# Nanobody swaps against a Leptospira DUF3630 protein

The target, a DUF3630 family protein from Leptospira gomenensis: MQKYSWYRNEKGIYLCLSEYDSYDSFDEALDLIYKLLNCSFTEPIDAGYMKISDFNYEEEKLTLVFHEDLGCSIFGSFTQEETLKKIASLLPELKET

The starting nanobody, numbered sequentially along its chain: QVQLQESGGGLVQAGGSLRLSCAASGSISSFPRMDWDRQAPGKQRELVATITARGRITYADSVKGRFTISRDNAKNTVYLQMNSLKPEDTAVYYCNARQFLDFFEDKDYWGQGTQVTVSS

Co-folded model of the target and the binder:
Amino acid sequence: MQKYSWYRNEKGIYLCLSEYDSYDSFDEALDLIYKLLNCSFTEPIDAGYMKISDFNYEEEKLTLVFHEDLGCSIFGSFTQEETLKKIASLLPELKET
Amino acid sequence: QVQLQESGGGLVQAGGSLRLSCAASGSISSFPRMDWDRQAPGKQRELVATITARGRITYADSVKGRFTISRDNAKNTVYLQMNSLKPEDTAVYYCNARQFLDFFEDKDYWGQGTQVTVSS
């Protein structure tokens, strides 16, 4: 299993975080991104099946998303693909079990 | 837009097997979730099986151990292998593709359905 994968739709690009695949893992994903990128998050909006929080990285707004069908991911616009690839390159290796 | 076409239904005796296919006109890698649902006459449509793009699979209790959902992204096809069929499995089986877009918007696509009839 790769540490990340990509999901694209008409709204933009999702960098999916393979290890963070549940509602409960959203806070873990948030902590990971905070530690990796030194960024602040907005108050999360929680609809149960989906949870989001915005953050800024290198003056670009991105969104941490949990969706029950997708897991946790970082969402950006089509013009932010290179920024998302940079973040993907910083992700730690998958946890051993 | 995405079109879904189910196939593989038919008449089978109890204890038999059938394999349903759901062919998509677009790439199914664009759909985080694909479902098989069924509806027997006079009953509500019920979820039978779910497979997500991340590989999470769930089944209704009534079909666990007998049915297997799978997807082949290269062929843009989702399958439902139905073994040990019972008369209670008689229904129209529908394929559903769910496309998550963002916090505010999803899209659903449904096939026309394929009839499965299990005789005793």

The site covered target strands and their adjoining loops. The binder's CDR3 lay along target residues Tyr7 to Lys11 and reached hydrophobic Ile45, Met50 and Ile52, while CDR1 and CDR2 gathered around target Asp69 and Leu70. All structures and binding changes came from a computer model assessing predicted interfaces, not from measurement. Each mutant was compared with the best design so far, the parent sequence.

## L101A

L101A was predicted to weaken binding and was dropped. The binder's CDR3 Leu101 had packed against target Asn9, Glu10 and Lys11, with backbone hydrogen bonds to Asn9 and Tyr14. The mutant could not be placed reliably. Alanine can make the same backbone bonds, so lost side-chain packing was the likelier cause.

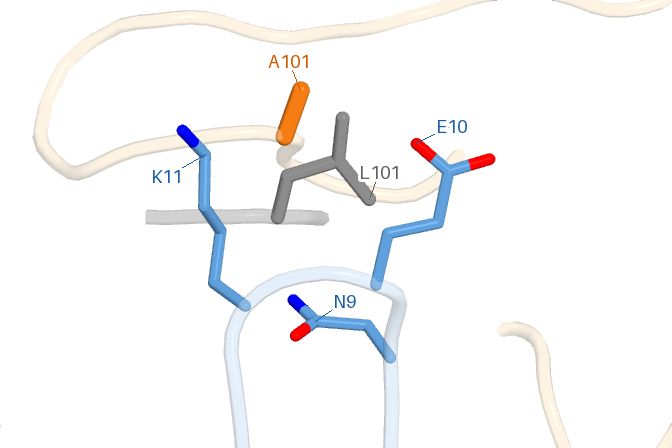
L101A beside target Asn9, Glu10 and Lys11, with the old side chain gray, the new one orange and target residues blue. These views use one predicted model apiece and draw its polar contacts as dashes; the discussion ignores those that don't recur across predictions.

## R56S + F103P

R56S + F103P was less likely to bind, by the model, and its position was uncertain. Binder Arg56 in CDR2 had hydrogen-bonded to the target's Glu68 backbone, and Phe103 in CDR3 had covered target Ile45, Ala47, Met50 and Ile52. Proline offers less hydrophobic surface and constrains a loop, though either swap could have been responsible.

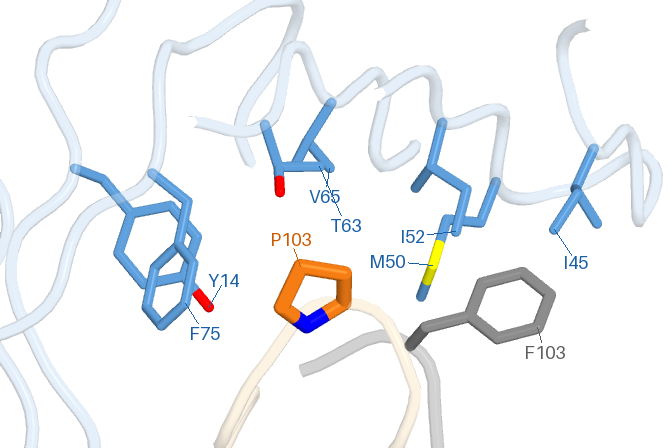
F103P near target Ile45, Met50 and Ile52.

## P32V + F100Y + D102M + D106S

P32V + F100Y + D102M + D106S was predicted to improve binding and became the parent sequence. In CDR1, Val32 kept proline's contacts with target Tyr7, Asp69 and Leu70. In CDR3, Tyr100 retained its backbone bonds and packed on target Tyr7 in place of Leu70. Binder Met102 added target Phe75 to its Lys11 contact, while Ser106 made no lasting contact.

Binder Phe104 also gained target Ile45 as Phe103 withdrew from Ile45, Met50 and Ile52. With the loop rearranged, no single swap could be credited.

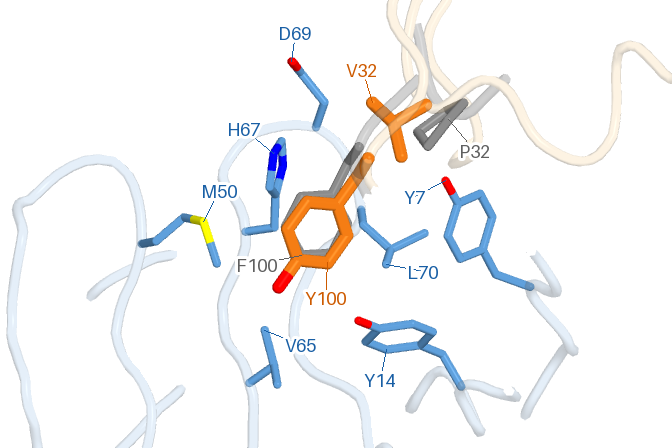
F100Y and P32V among target Tyr7, Tyr14, His67 and Asp69.

## L101I

L101I was computed to be unfavorable, leaving the parent sequence unchanged. Binder Leu101 had rested on target Glu10 while its backbone bonded to Asn9 and Tyr14, but isoleucine gave no dependable placement. Since both alanine and an equally large, beta-branched residue fell short, leucine's particular shape probably mattered.

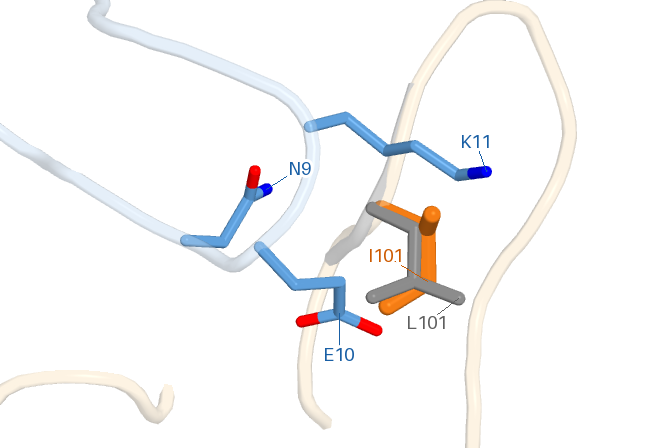
L101I beside target Asn9, Glu10 and Lys11.

## Y100D + F104Y

Y100D + F104Y was predicted to bind far worse, and the model could not settle on a complex. Binder Tyr100 had packed among target Tyr7, Tyr14, Met50 and His67, and Phe104 against Ile45, Ala47, Met50 and Ile52. Burying a carboxylate or a hydroxyl on these largely nonpolar surfaces may have been costly.

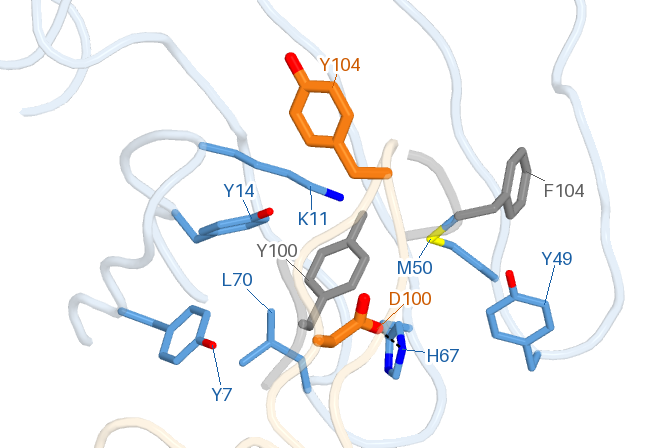
Y100D and F104Y near target Tyr14, Tyr49, Met50 and His67.

## R54D + Y100W

R54D + Y100W was predicted to impair binding severely, with no trustworthy geometry. The binder's CDR2 Arg54 had bonded to the target's Ser18 backbone and packed on Leu70. Aspartate instead brought negative charge to an acidic neighborhood, while tryptophan may have crowded the space beside target Tyr14 and His67.

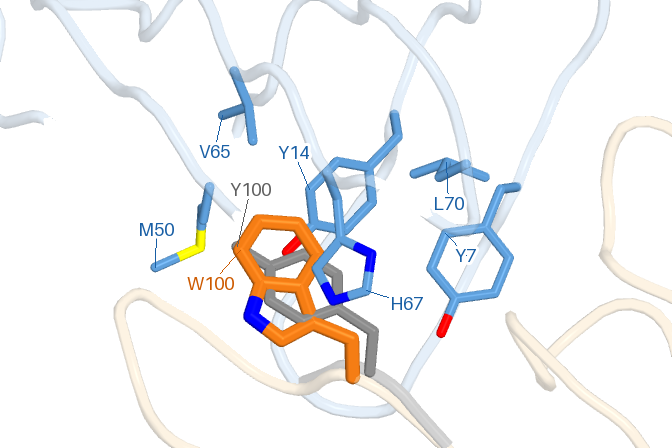
Y100W among target Tyr7, Tyr14, Met50 and His67.

## S29T + R56K

S29T + R56K left predicted binding essentially unchanged and was not kept. Binder Thr29 in CDR1, like serine, only grazed target Tyr7. Lys56 lost arginine's hydrogen bonds to the target backbone at Asp21 and Glu68, while binder Arg54 shifted its bond from Ser18 to Asp21. Those CDR2 bonds therefore seemed replaceable.

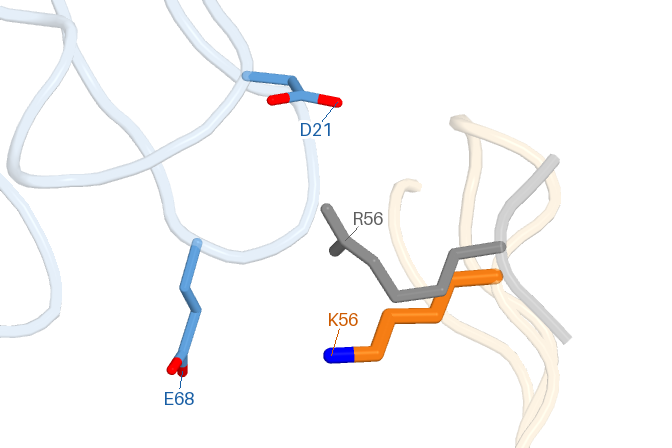
R56K near target Asp21 and Glu68.

## S30R + Y100L

S30R + Y100L was predicted to bind better and became the parent sequence. The binder's CDR1 Arg30 kept serine's backbone bond to target Tyr7. Binder Leu100 gave up target Tyr7 but held Asn9 through its backbone and still packed on Tyr14, Met50 and His67.

Binder Phe103 gained target Met50, Ile52 and Thr63, although Leu101 and Met102 lost some contacts. The smaller leucine may have let CDR3 settle differently, but the swaps were not separated here.

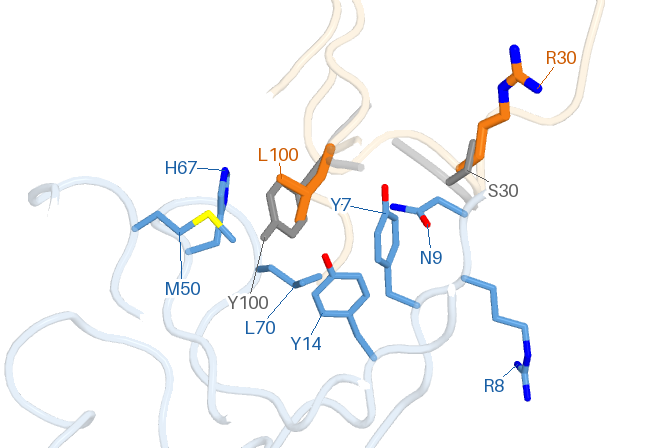
Y100L and S30R near target Tyr7, Asn9, Tyr14 and Met50.

## S29Y + T52R + R54Y + L100W

S29Y + T52R + R54Y + L100W was much less likely to bind, by the model, and its orientation was unresolved. Binder Ser29 had been peripheral, but CDR2 Thr52 had packed on target Asp69, and Arg54 had bonded to the Leu17 and Leu70 backbones. Tryptophan at binder position 100 again accompanied a large loss, though bulk at the other positions could also have interfered.

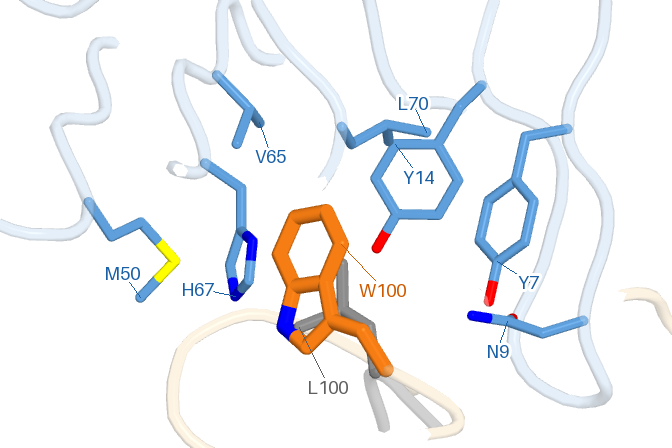
L100W among target Tyr14, Met50 and His67.

## L100F

L100F alone was computed to be strongly unfavorable. Binder Leu100 had fitted against target Tyr14, Met50 and His67, whereas the mutant had no reliable pose. The starting design had accommodated phenylalanine here, so the preference probably depended on context, perhaps because the repacked CDR3 left less room for a ring.

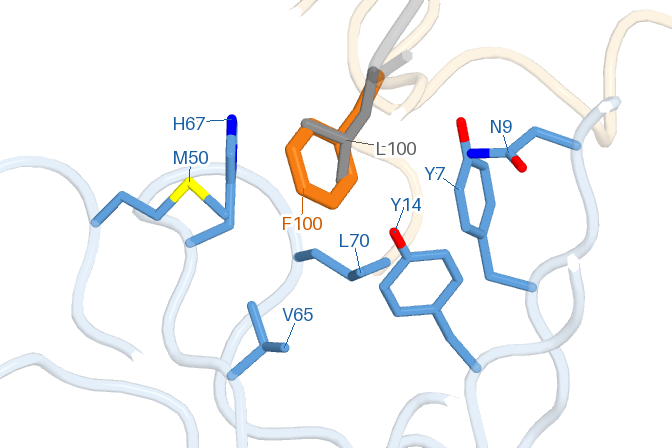
L100F among target Tyr14, Met50 and His67.

## R30S + A53G

R30S + A53G was predicted to weaken binding. Binder Ser30 preserved the backbone bond to target Tyr7, and CDR2 Gly53 lost only alanine's faint contact with Tyr7, Asp69 and Leu70. The contacts explained little, though lost positive charge or a more flexible CDR2 might have contributed.

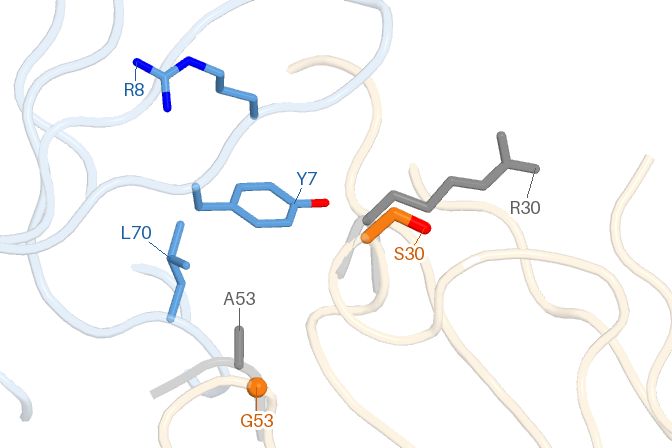
R30S and A53G near target Tyr7, Arg8 and Leu70.

## R30E + R33S + L100F + F104L

R30E + R33S + L100F + F104L was predicted to bind far worse and could not be positioned with confidence. The swaps reversed the charge at binder position 30, removed CDR1 Arg33, which had formed a salt bridge with target Asp69, and shrank Phe104 beside target Ile45 and Ile52. L100F had caused a large loss alone, so the others could not be judged.

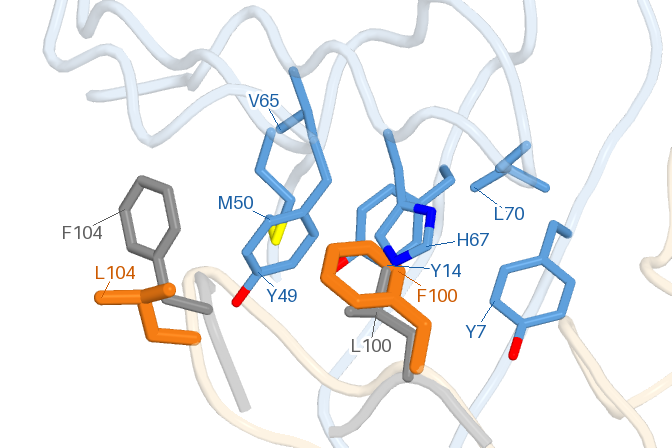
L100F and F104L near target Tyr14, Tyr49, Met50 and His67.

## F103L

F103L was predicted to impair binding sharply. In the parent sequence, binder Phe103 lay among target Tyr14, Met50, Ile52, Thr63, Val65 and Phe75. Leucine yielded no convincing complex, suggesting that this broad patch needed the reach and flat face of a phenyl ring as well as hydrophobicity.

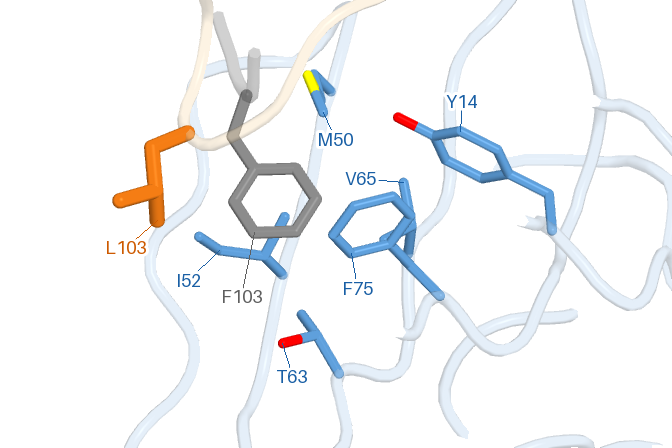
F103L among target Met50, Ile52, Val65 and Phe75.

## F31I

F31I was far less likely to bind, by the model, and lacked a well-defined pose. The binder's Phe31 had only brushed target Tyr7, so direct contacts did not explain the loss. Its ring may have supported the shape of CDR1.

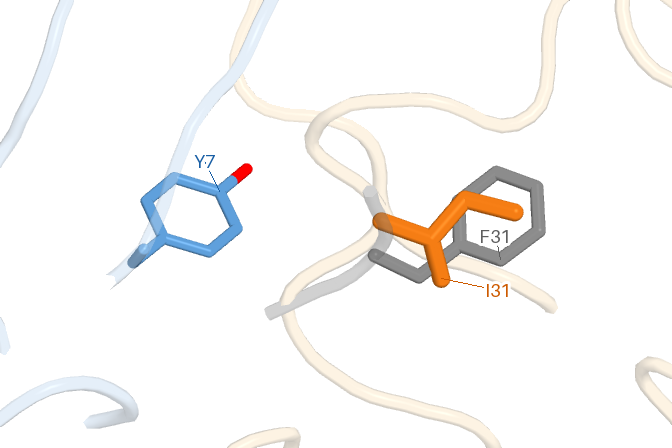
F31I near target Tyr7, with the mutant laid onto the parent sequence's pose.

## S106E

S106E was predicted to strengthen binding and was carried forward. The binder's CDR3 Ser106 had made no consistent contact, but glutamate hydrogen-bonded to target Tyr49 and His67 and packed against Tyr49. Length probably mattered, since the original aspartate, with the same charge, had only skimmed His67.

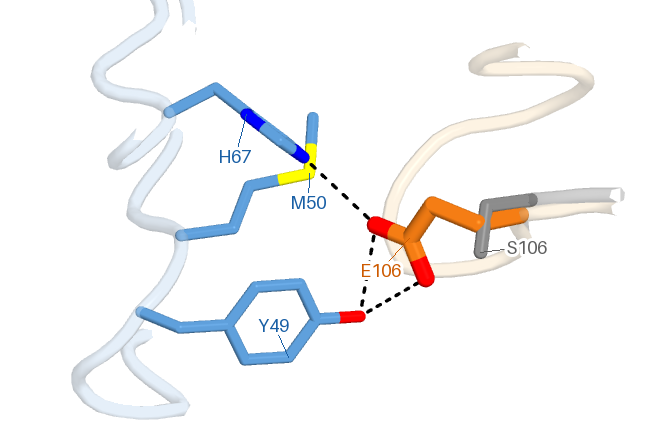
S106E beside target Tyr49, Met50 and His67.

## S29Y + R56S + Q99Y + L100F

S29Y + R56S + Q99Y + L100F was computed to be highly unfavorable, with an uncertain placement. Binder Ser29 and Arg56 had been marginal contacts, whereas CDR3 Gln99 had hydrogen-bonded to target Glu10. Replacing that glutamine may have hurt, but L100F could again have accounted for the loss.

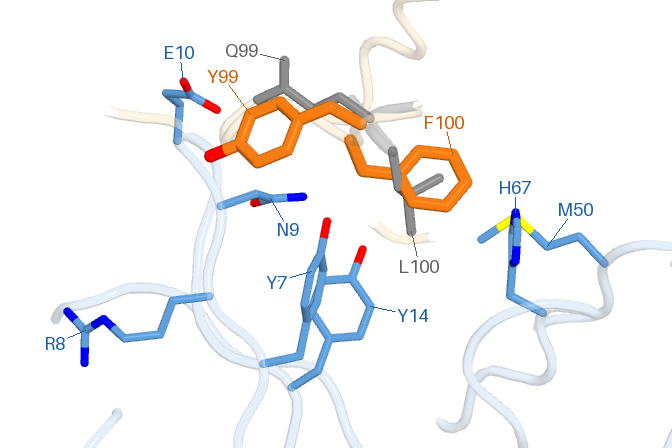
L100F and Q99Y near target Asn9, Glu10 and Tyr14, with the mutant laid onto the parent sequence's pose.

## F104L

F104L was predicted to weaken binding greatly. Binder Leu104 touched target Tyr49 and Met50 but lost phenylalanine's packing on Ile45, Ala47 and Ile52. Binder Glu106 also let go of target Tyr49, and a new contact from Val32 to target His67 did not compensate. The ring apparently both covered the hydrophobic patch and positioned the neighboring loop.

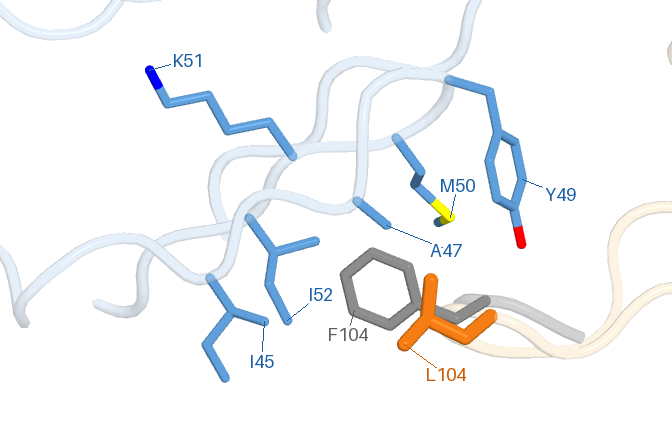
F104L near target Ile45, Ala47, Tyr49, Met50 and Ile52.

## A53Q + F103H

A53Q + F103H was predicted to bind much worse. Binder Gln53 gained packing on target Tyr7 and Leu70, but His103 made none of phenylalanine's contacts with Met50, Ile52, Thr63, Val65 and Phe75. Binder Glu106 again lost target Tyr49. The smaller, polar ring was the likelier cause, consistent with F103L.

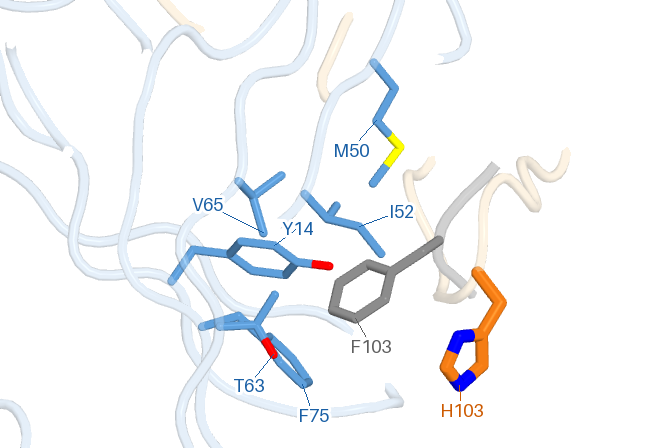
F103H near target Met50, Ile52, Val65 and Phe75.

## S29N + R56G + F104Q + E106T

S29N + R56G + F104Q + E106T was computed to be very unfavorable, and no credible complex emerged. Binder positions 29 and 56 had contributed little contact. More plausibly, polar Gln104 suited the target's Ile45 and Ile52 poorly, and Thr106 was too short to reach Tyr49 and His67.

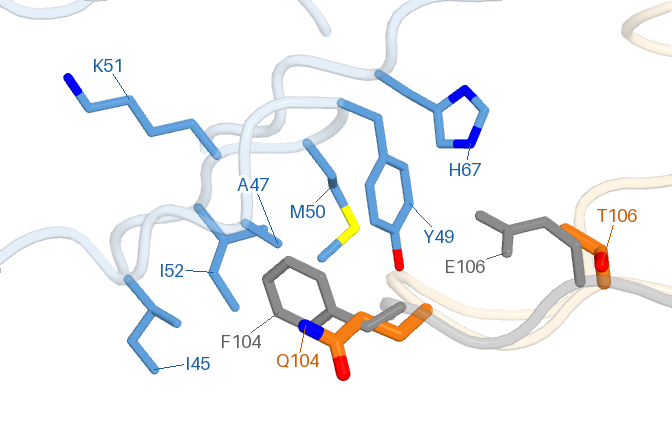
F104Q and E106T near target Ile45, Tyr49, Ile52 and His67.

## What this target wants from a binder

The best design carried S30R + P32V + F100L + D102M + D106E. It was predicted to bind far better than the start, with moderate confidence in the interface.

Its sequence: QVQLQESGGGLVQAGGSLRLSCAASGSISRFVRMDWDRQAPGKQRELVATITARGRITYADSVKGRFTISRDNAKNTVYLQMNSLKPEDTAVYYCNARQLLMFFEEKDYWGQGTQVTVSS

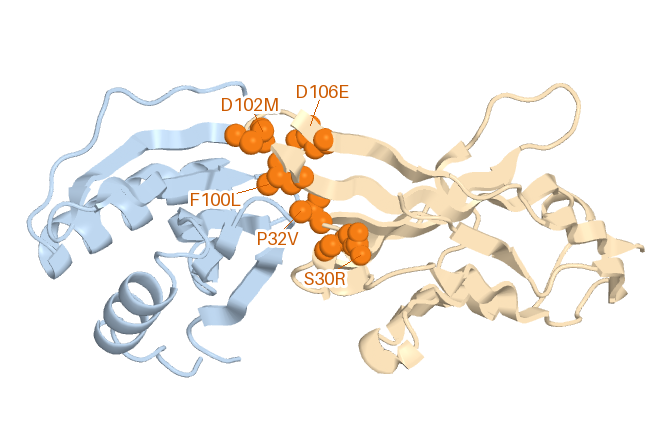
The whole final complex, with the target pale blue, the binder pale orange and side chains that differ from the start as orange spheres.

The predictions favored a hydrophobic CDR3 with closely fitted side chains. Binder Phe103 covered target Met50, Ile52, Val65 and Phe75, and Phe104 extended that cover to Ile45 and Ala47. Leucine suited binder position 100, against target Tyr14, Met50 and His67, and was also preferred at 101.

Around this core, the model favored a long acidic side chain at binder position 106 to reach target Tyr49 and His67. Binder Arg30 and Gln99 engaged target Glu10, and Arg33 paired with Asp69, although none was tested alone. Binder Phe31 appeared worth keeping despite its slight contact, while positions 29 and 56 tolerated conservative swaps.

The predictions argued against smaller or more polar residues at binder positions 103 and 104, alanine or isoleucine at 101, and a return to an aromatic ring at 100 once the loop had repacked around leucine.